Shaping a nanobody against the kinase RsbW

A phenylalanine, its aromatic ring available to a partner, marked the binding site on the serine/threonine-protein kinase RsbW from Nocardioides scoriae. It belonged to a helical surface where nonpolar side chains lay alongside a cluster of acidic residues and a pair of arginines. The binder was a 115-residue nanobody.

Target sequence, possibly one domain of the protein: MTSTSVVTPEGPTVSNRPDVELRLPAESAYVAVLRMTTAGLAARLDFTLDDIEDLRMAVGEACALVLEHASARGDLRASFDLSDGSIRVSISADSEPGSEPDSDSFGWQVLTALTSDVRTHREGALLWVSFTVRSSITA

Starting nanobody: EVQLVESGGGLVQAGESLRLSCAASGSVISSGSMGWYRQPPGKQREGVAAILTSGTLVYAESVKGRFAISKANAKNTVYLQMNSLRPEDTAVYYCKVDVNTRQYWGQGTQVTVSS

The predicted pose of the binder on its target:
């Protein structure tokens, strides 16, 4: 018995896939790659040069937060979601169990000063930090 | 290209003050973000203070109220005034500047605070 069914034009549900993803070794030497990528992506948005420099600093500090307790041989991951006049950045690394970012740290202070929605959470072994930066032109 | 030279480090007693200077050459740094980082003995480098491009000042909680970052654009120089120094402030202090999509670091100056 052969069953023929009409395939609906609706494909699989598309998850919230970021516009850009990077996977790098969890080593401070690769943070420069993330900062370069961030500058390149922000240049496609309506960001001033000052916005881009501050965003690069924020990315560097977020990397430092997740790398502080990173497990050996884990990955440093980053995802970027681009919107009109804004960029959402999520950075994660495999971390030691029970670790969390230090909210008294310099990096946390930088992120808090530059954004309104700094968040952290843990998914399994991954500790990640996310934040959104808006262009000063659109504010 | 920017070159950064830190100065003003040394050996002091707890409770005393030091002022670090970071002189930049090769390019004007007035429009970039700038900061001070330190590496304590046997530990990872950590942020201390920064001036964001907006002029906003950011400090690590451990130094807030004791340290003050400033800049003199006419001298192309960034300063870190360190008051009420404690032995845990002992570290190599590095100046960093982010400008023209590039990051520049100084070679560091030693600060040692004895009890």
């Amino acid at each position: 018995m052969t069953s023929t069914s009409v395939v609906t034009p609706e494909g699989p549900t598309v998850s919230n896939r970021p516009d850009v993803e990077l996977r790098l070794p969890a080593e401070s030497a690769y943070v420069a790659v993330l900062r370069m990528t961030t500058a390149g992506l922000a240049a496609r948005l309506d960001f001033t040069l000052d916005d881009i420099e501050d965003l690069r600093m924020a990315v560097g500090e977020a990397c430092a937060l997740v790398l502080e307790h990173a497990s050996a041989r884990g990955d440093l991951r980053a995802s970027f979601d681009l919107s009109d006049g804004s960029i959402r950045v999520s950075i994660s690394a495999d971390s030691e169990p029970g670790s969390e970012p230090d909210s008294d740290s310099f990096g946390w202070q930088v992120l808090t000063a530059l954004t309104s929605d700094v968040r952290t959470h843990r998914e399994g072994a991954l500790l990640w930090v996310s934040f959104t930066v808006r262009s000063s032109i659109t504010a | 290209e920017v070159q950064l030279v830190e100065s003003g480090g040394g050996l002091v007693q707890a409770g005393e003050s030091l002022r670090l200077s970071c002189a930049a050459s090769g390019s004007v740094i007035s429009s970039g973000s700038m900061g001070w980082y330190r590496q304590p003995p046997g530990k990872q480098r950590e942020g201390v203070a920064a001036i964001l491009t907006s002029g906003t000042l950011v400090y690590a909680e451990s130094v807030k109220g004791r340290f003050a970052i400033s800049k003199a654009n006419a001298k192309n120089t960034v300063y870190l005034q360190m008051n009420s120094l404690r032995p845990e402030d002992t570290a190599v202090y590095y100046c960093k500047v982010d400008v023209n999509t590039r990051q520049y670091w100084g070679q560091g100056t030693q600060v040692t605070v004895s009890s």

All structures and binding effects described here were computed by a model, and none was measured. Residues are numbered sequentially along each chain, without an antibody numbering scheme.

At the start, the nanobody's Y37, A50, V58 and A60 gathered around that phenylalanine, the target's F106. In CDR2, L52 rested on the target's M57 and L114, and T53 hydrogen-bonded to its D54. In CDR3, D98 formed a salt bridge with the target's R56, while N100 and T101 made backbone hydrogen bonds to its E53. Each candidate was compared with the baseline, the best design up to that point. Every replacement was in the nanobody.

The first candidate combined T53I, D98S and V99P, and ranked far worse. The model could not place it on the target with confidence, so its new contacts were unknown. Isoleucine lacked the hydroxyl that T53 had offered the target's D54, serine lacked the charge that had paired with R56, and proline could have constrained CDR3. Any of these might have been responsible.

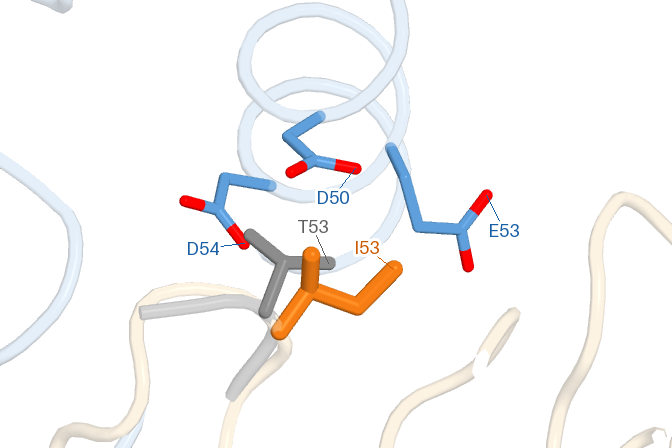
T53I beside the target's D50, E53 and D54, with the old side chain in gray, the new one in orange and target residues in blue. Each close-up shows one of several predicted models, with close polar atoms joined by dashes; some don't hold up in repeat predictions, and the text doesn't count them.

With D98H and V99N in CDR3, predicted binding was much weaker, and no reliable pose emerged. V99 had only grazed the target's E53, so losing the charge that D98 presented to R56 was the more obvious suspect, although the two replacements were not separated.

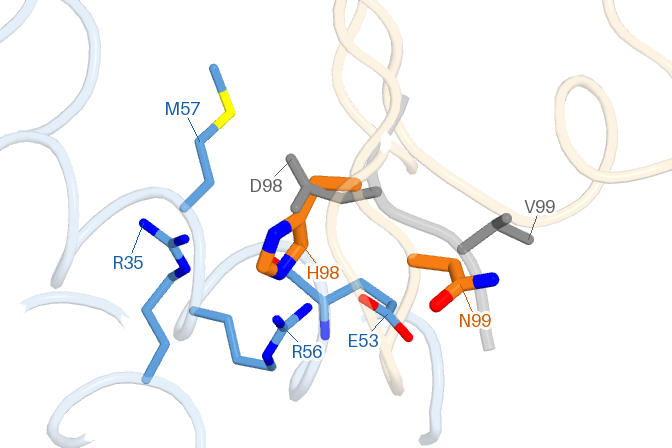
D98H and V99N laid onto the earlier design's pose, with the target's R35, E53, R56 and M57.

K96M and T101H, also in CDR3, left predicted affinity about the same. Methionine brushed the target's M57 as lysine had, and histidine kept the backbone hydrogen bonds to E53 and R56. Bonds made through the main chain can survive a change of side chain, which probably explained the tolerance. The starting design remained the baseline.

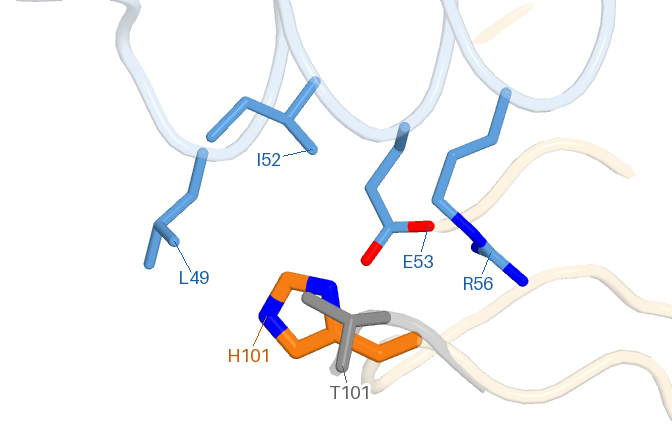
T101H near the target's L49, I52, E53 and R56.

A candidate carrying S33R in CDR1, Y59R in CDR2 and N100G in CDR3 ranked far worse and had no dependable pose. S33 had lain lightly against the target's D54 and M57, and Y59 against F106 and Q109. Long, charged arginines may have fitted poorly there, but the effect of the glycine could not be told apart from theirs.

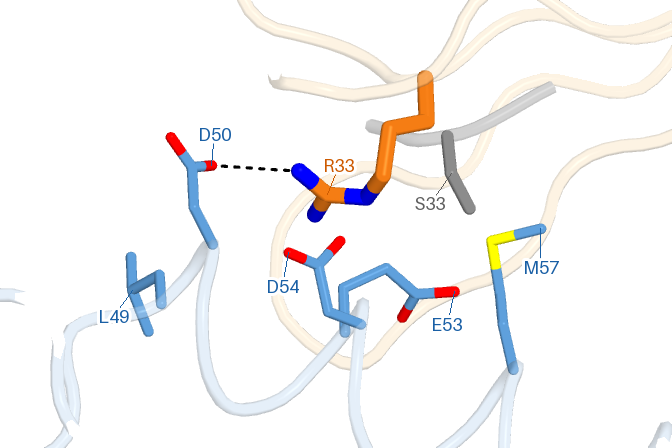
S33R with the target's L49, D50, E53, D54 and M57.

S31T in CDR1 and S54D in CDR2 were predicted to destabilize the complex greatly. The binding geometry was again uncertain. Both serines had made only glancing contact, S31 with the target's D50 and S54 with its D54. An aspartate facing another aspartate suggested charge repulsion.

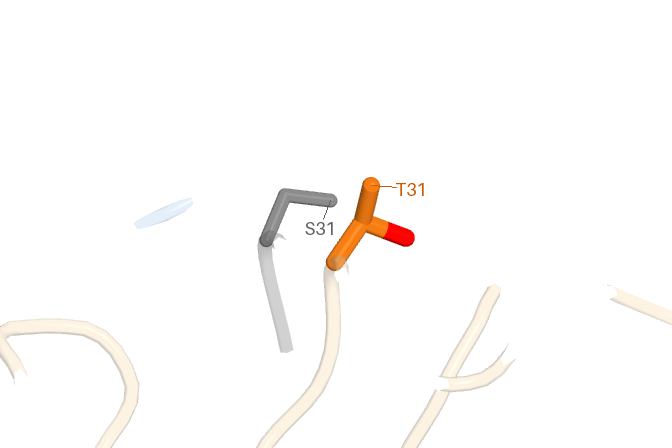
S31T, with no target residue close enough to be drawn.

Predicted affinity was higher with L52Y alone, and this CDR2 variant became the baseline. Tyrosine kept leucine's contacts with the target's M57 and L114 and also reached V110, so the larger ring probably covered the nonpolar patch more fully. The surroundings shifted too: the nanobody's T56 settled on L114 and its D98 on M57. T53 gave up packing on the target's D50 and its backbone bond to D54, but gained a hydrogen bond to D50. The nanobody's Y37 lost its hydrogen bond to the target's E61, evidently an affordable loss.

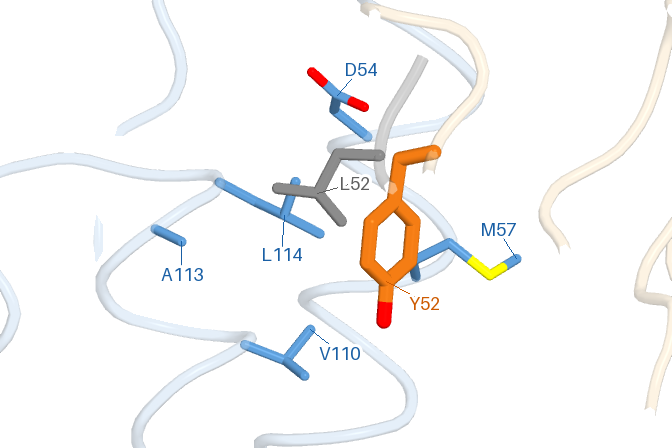
L52Y among the target's D54, M57, V110, A113 and L114.

The next candidate added I29L, S54D and L57E to the new baseline, and its predicted binding was far weaker. Nanobody positions 29 and 57 had no persistent target contact before or after. S54, however, had been hydrogen-bonding to the target's D54, and aspartate put a like charge in place of that bond. In CDR3, N100 gained a backbone bond to the target's R56 while T101 lost its packing there. Repulsion at position 54 was the likeliest cause, though it was not isolated.

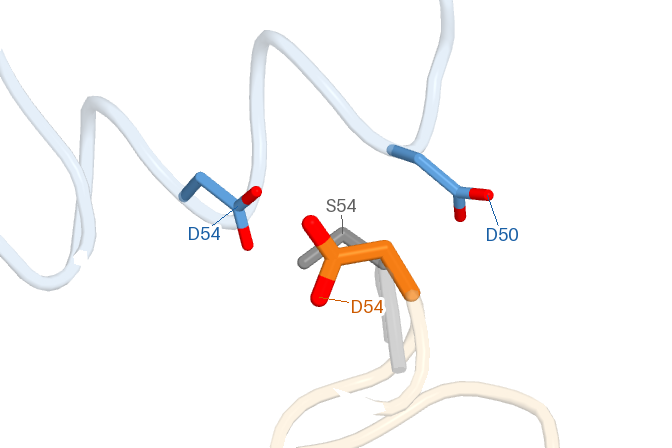
S54D beside the target's D50 and D54.

A50L, S54H and T101W together gave much lower predicted affinity. Leucine still touched the target's F106, histidine lay against D50 instead of bonding to D54, and tryptophan traded M36 for A39 while staying on R56. Elsewhere, the nanobody's Y52 lost V110, T56 lost L114 and T53 lost its bond to D50. The combined bulk may have pushed CDR2 out of its seat.

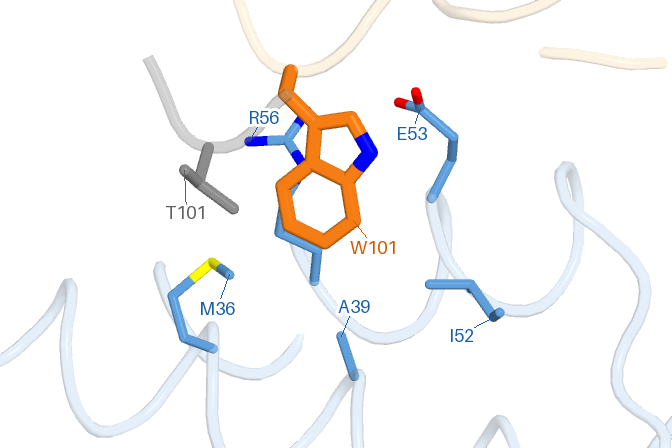
T101W with the target's M36, A39, I52, E53 and R56.

The combination of Y52D, Y59E and D98G ranked far worse, and the model found no convincing placement for it. Y52D put a charge where a ring had covered the target's M57, V110 and L114, and burying a carboxylate is costly. D98G removed a salt bridge, which in this baseline was to the target's R35, and Y59E added an acid near F106. Each was a plausible liability.

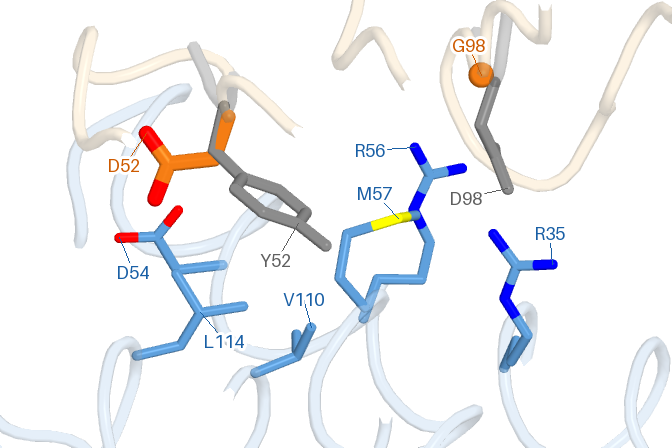
Y52D and D98G laid onto the earlier design's pose, with the target's R35, D54, R56, M57, V110 and L114.

G32A in CDR1 made no appreciable difference to predicted binding and was not kept. Neither glycine nor alanine held a contact with the target. The nanobody's T101 stopped packing on the target's R56, apparently at little cost.

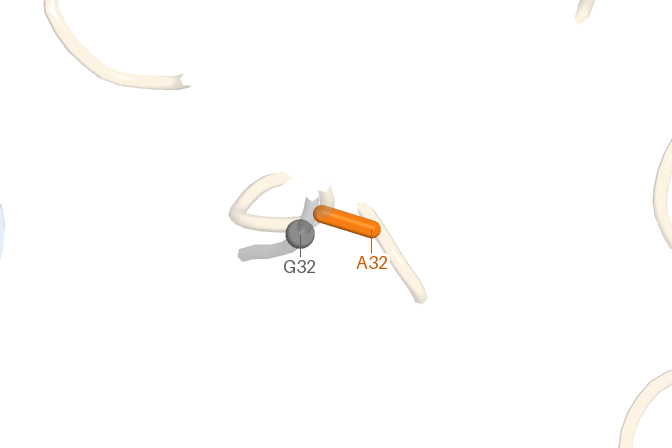
G32A, with no target residue near enough to appear.

A50S and T53K in CDR2 were predicted to stabilize the complex, and both joined the baseline. Serine stayed against the target's F106, much as alanine had. Threonine had hydrogen-bonded to the target's D50 and rested on E53, whereas lysine lay along both and formed a salt bridge with D50. A positive charge suited this acidic cluster, but the gain belonged to the pair of replacements.

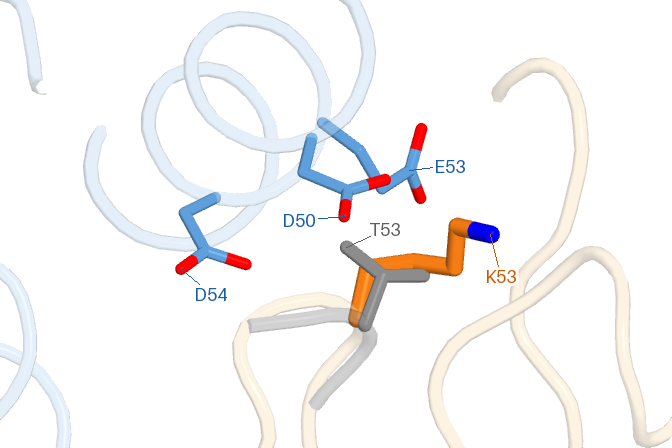
T53K beside the target's D50, E53 and D54.

Predicted binding became much weaker with Y52L and T56Y. Leucine at 52 held only the target's L114, giving up M57 and V110, and the new tyrosine at 56 lay on A113, where threonine had lain on L114. The nanobody's S54 also lost its hydrogen bond to the target's D54. New contacts from Y37 to F106, K53 to E53 and T101 to R56 did not compensate. A ring elsewhere in the loop seemed no substitute for one at 52.

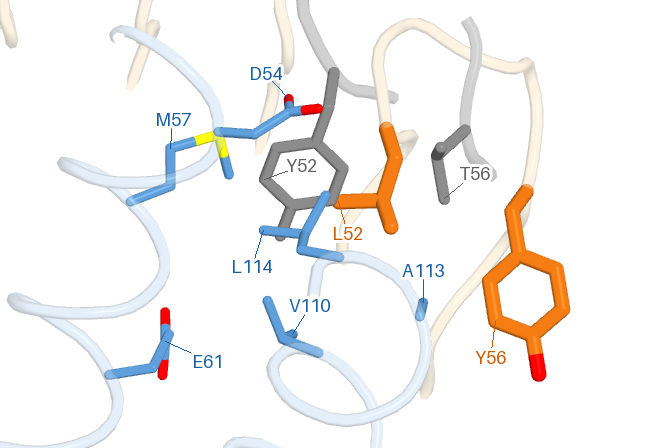
Y52L and T56Y with the target's D54, M57, E61, V110, A113 and L114.

With R102T in CDR3, the design ranked about level with the baseline, which stayed in place. Neither side chain engaged the target steadily, so this positive charge appeared to contribute little.

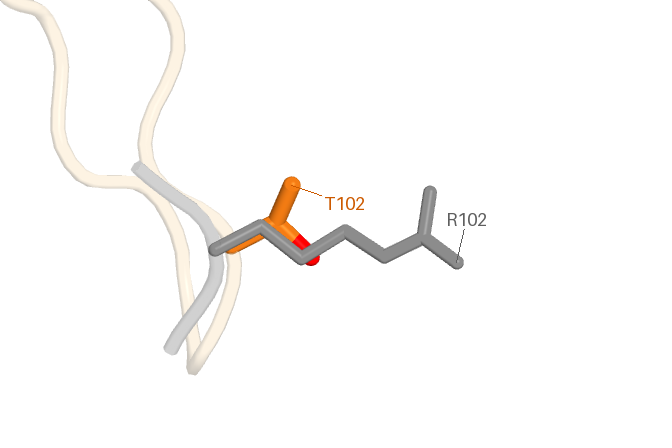
R102T, with no target residue within drawing range.

Y52T, Y59N and D98E gave a candidate whose predicted affinity was far lower. Threonine reached only the target's L114, leaving M57 and V110 without the ring. Glutamate preserved the salt bridge to R35 but lost aspartate's packing on M57, and asparagine skimmed F106 and Q109 as tyrosine had. Since the salt bridge survived, poorer coverage of the nonpolar patch was the more likely explanation.

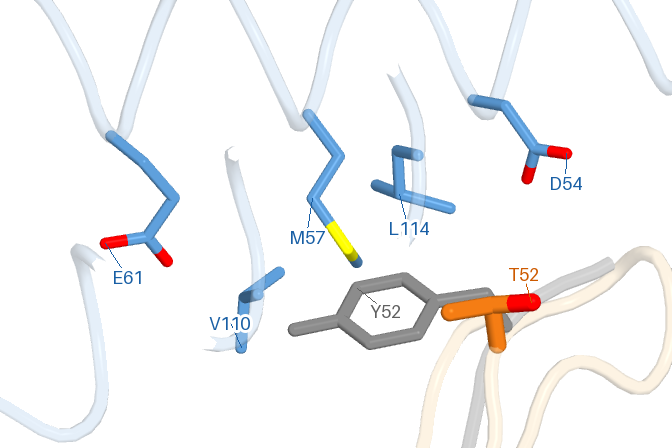
Y52T with the target's D54, M57, E61, V110 and L114.

The candidate with K53A, N100G and T101G ranked better and became the baseline. Alanine gave up the salt bridge to the target's D50 but still lay against D50 and E53, and both it and the nanobody's S54 gained backbone hydrogen bonds to the target's D54. G100 made a backbone bond to E53, where asparagine had only grazed R56. G101 lightly touched R35, M36 and R56, where threonine had packed on M36. Trimming side chains may have let the loops approach more closely, though no single replacement could be credited. N100G had also appeared in a much poorer candidate, a reminder that companion replacements matter.

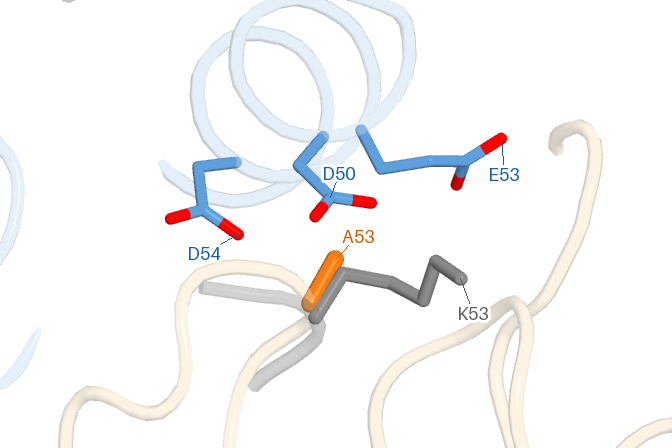
K53A beside the target's D50, E53 and D54.

Y52D with A53W was predicted to destabilize the complex severely, and no trustworthy pose was obtained. Aspartate again took the place of the ring on the target's M57, V110 and L114. Tryptophan may also have been too large for the spot where alanine had approached D50, E53 and D54.

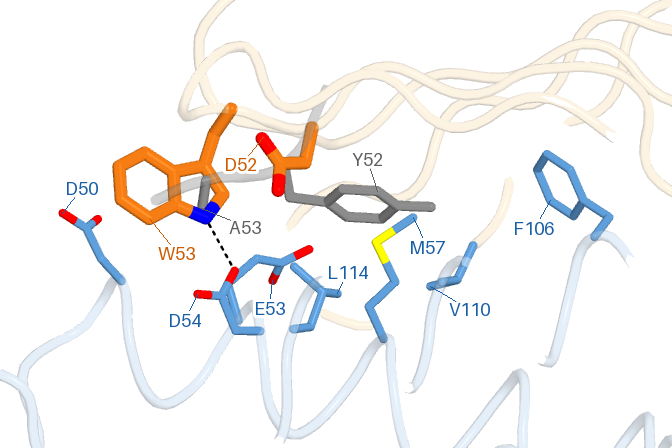
A53W and Y52D with the target's D50, E53, D54, M57, F106, V110 and L114.

After G100R and G101A in CDR3, predicted affinity was essentially unchanged, and the baseline stood. Arginine kept the backbone hydrogen bond to the target's E53, and alanine made the same faint contacts with R35, M36 and R56. Glycine was therefore not required at either position, and the main chain seemed to supply the useful interaction.

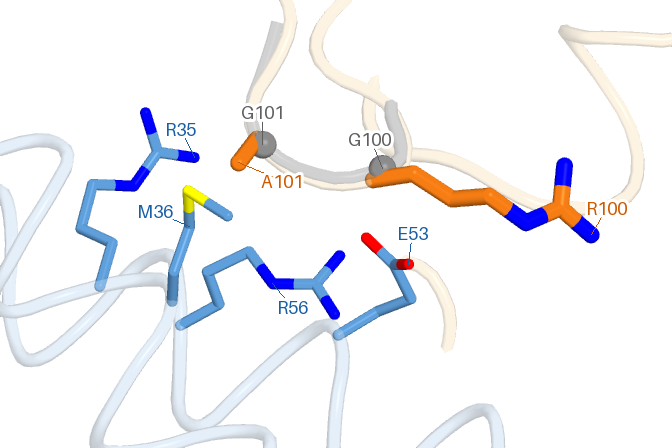
G100R and G101A near the target's R35, M36, E53 and R56.

The best design overall carried A50S, L52Y, T53A, N100G and T101G relative to the start. It ranked far better than the starting nanobody, and its interface was predicted with confidence.

Final nanobody: EVQLVESGGGLVQAGESLRLSCAASGSVISSGSMGWYRQPPGKQREGVASIYASGTLVYAESVKGRFAISKANAKNTVYLQMNSLRPEDTAVYYCKVDVGGRQYWGQGTQVTVSS

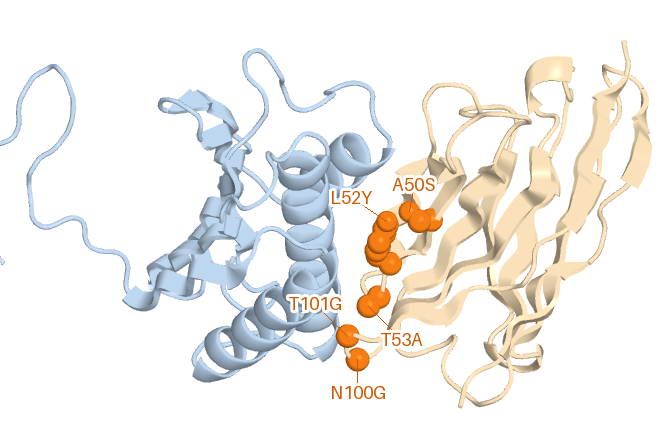
The whole final complex, with the target in pale blue, the nanobody in pale orange and the side chains that differ from the start as orange spheres.

The predictions favored a binder anchored through CDR2. The clearest preference was for tyrosine at nanobody position 52, spanning the target's M57, V110 and L114, and every candidate that replaced it with something smaller or charged ranked far worse. Around it, the nanobody's S33 lay on M57, T56 on L114, a small residue at 50 on F106, and V58 on F106, Q109 and V110.

At the target's acidic cluster, the predictions favored hydrogen bonds to D54 from serine at nanobody position 54 and from the backbone at 53, where alanine served in the best design and lysine was also accommodated. In CDR3 they favored keeping D98, paired with the target's R35 and resting on M57, and a backbone bond from position 100 to E53, which allowed quite different side chains. The choices to avoid, all inferred from candidates with several replacements, were an acid at 52 or 54, tryptophan at 53, the loss of aspartate at 98, and added bulk at 50, 54 and 101 together.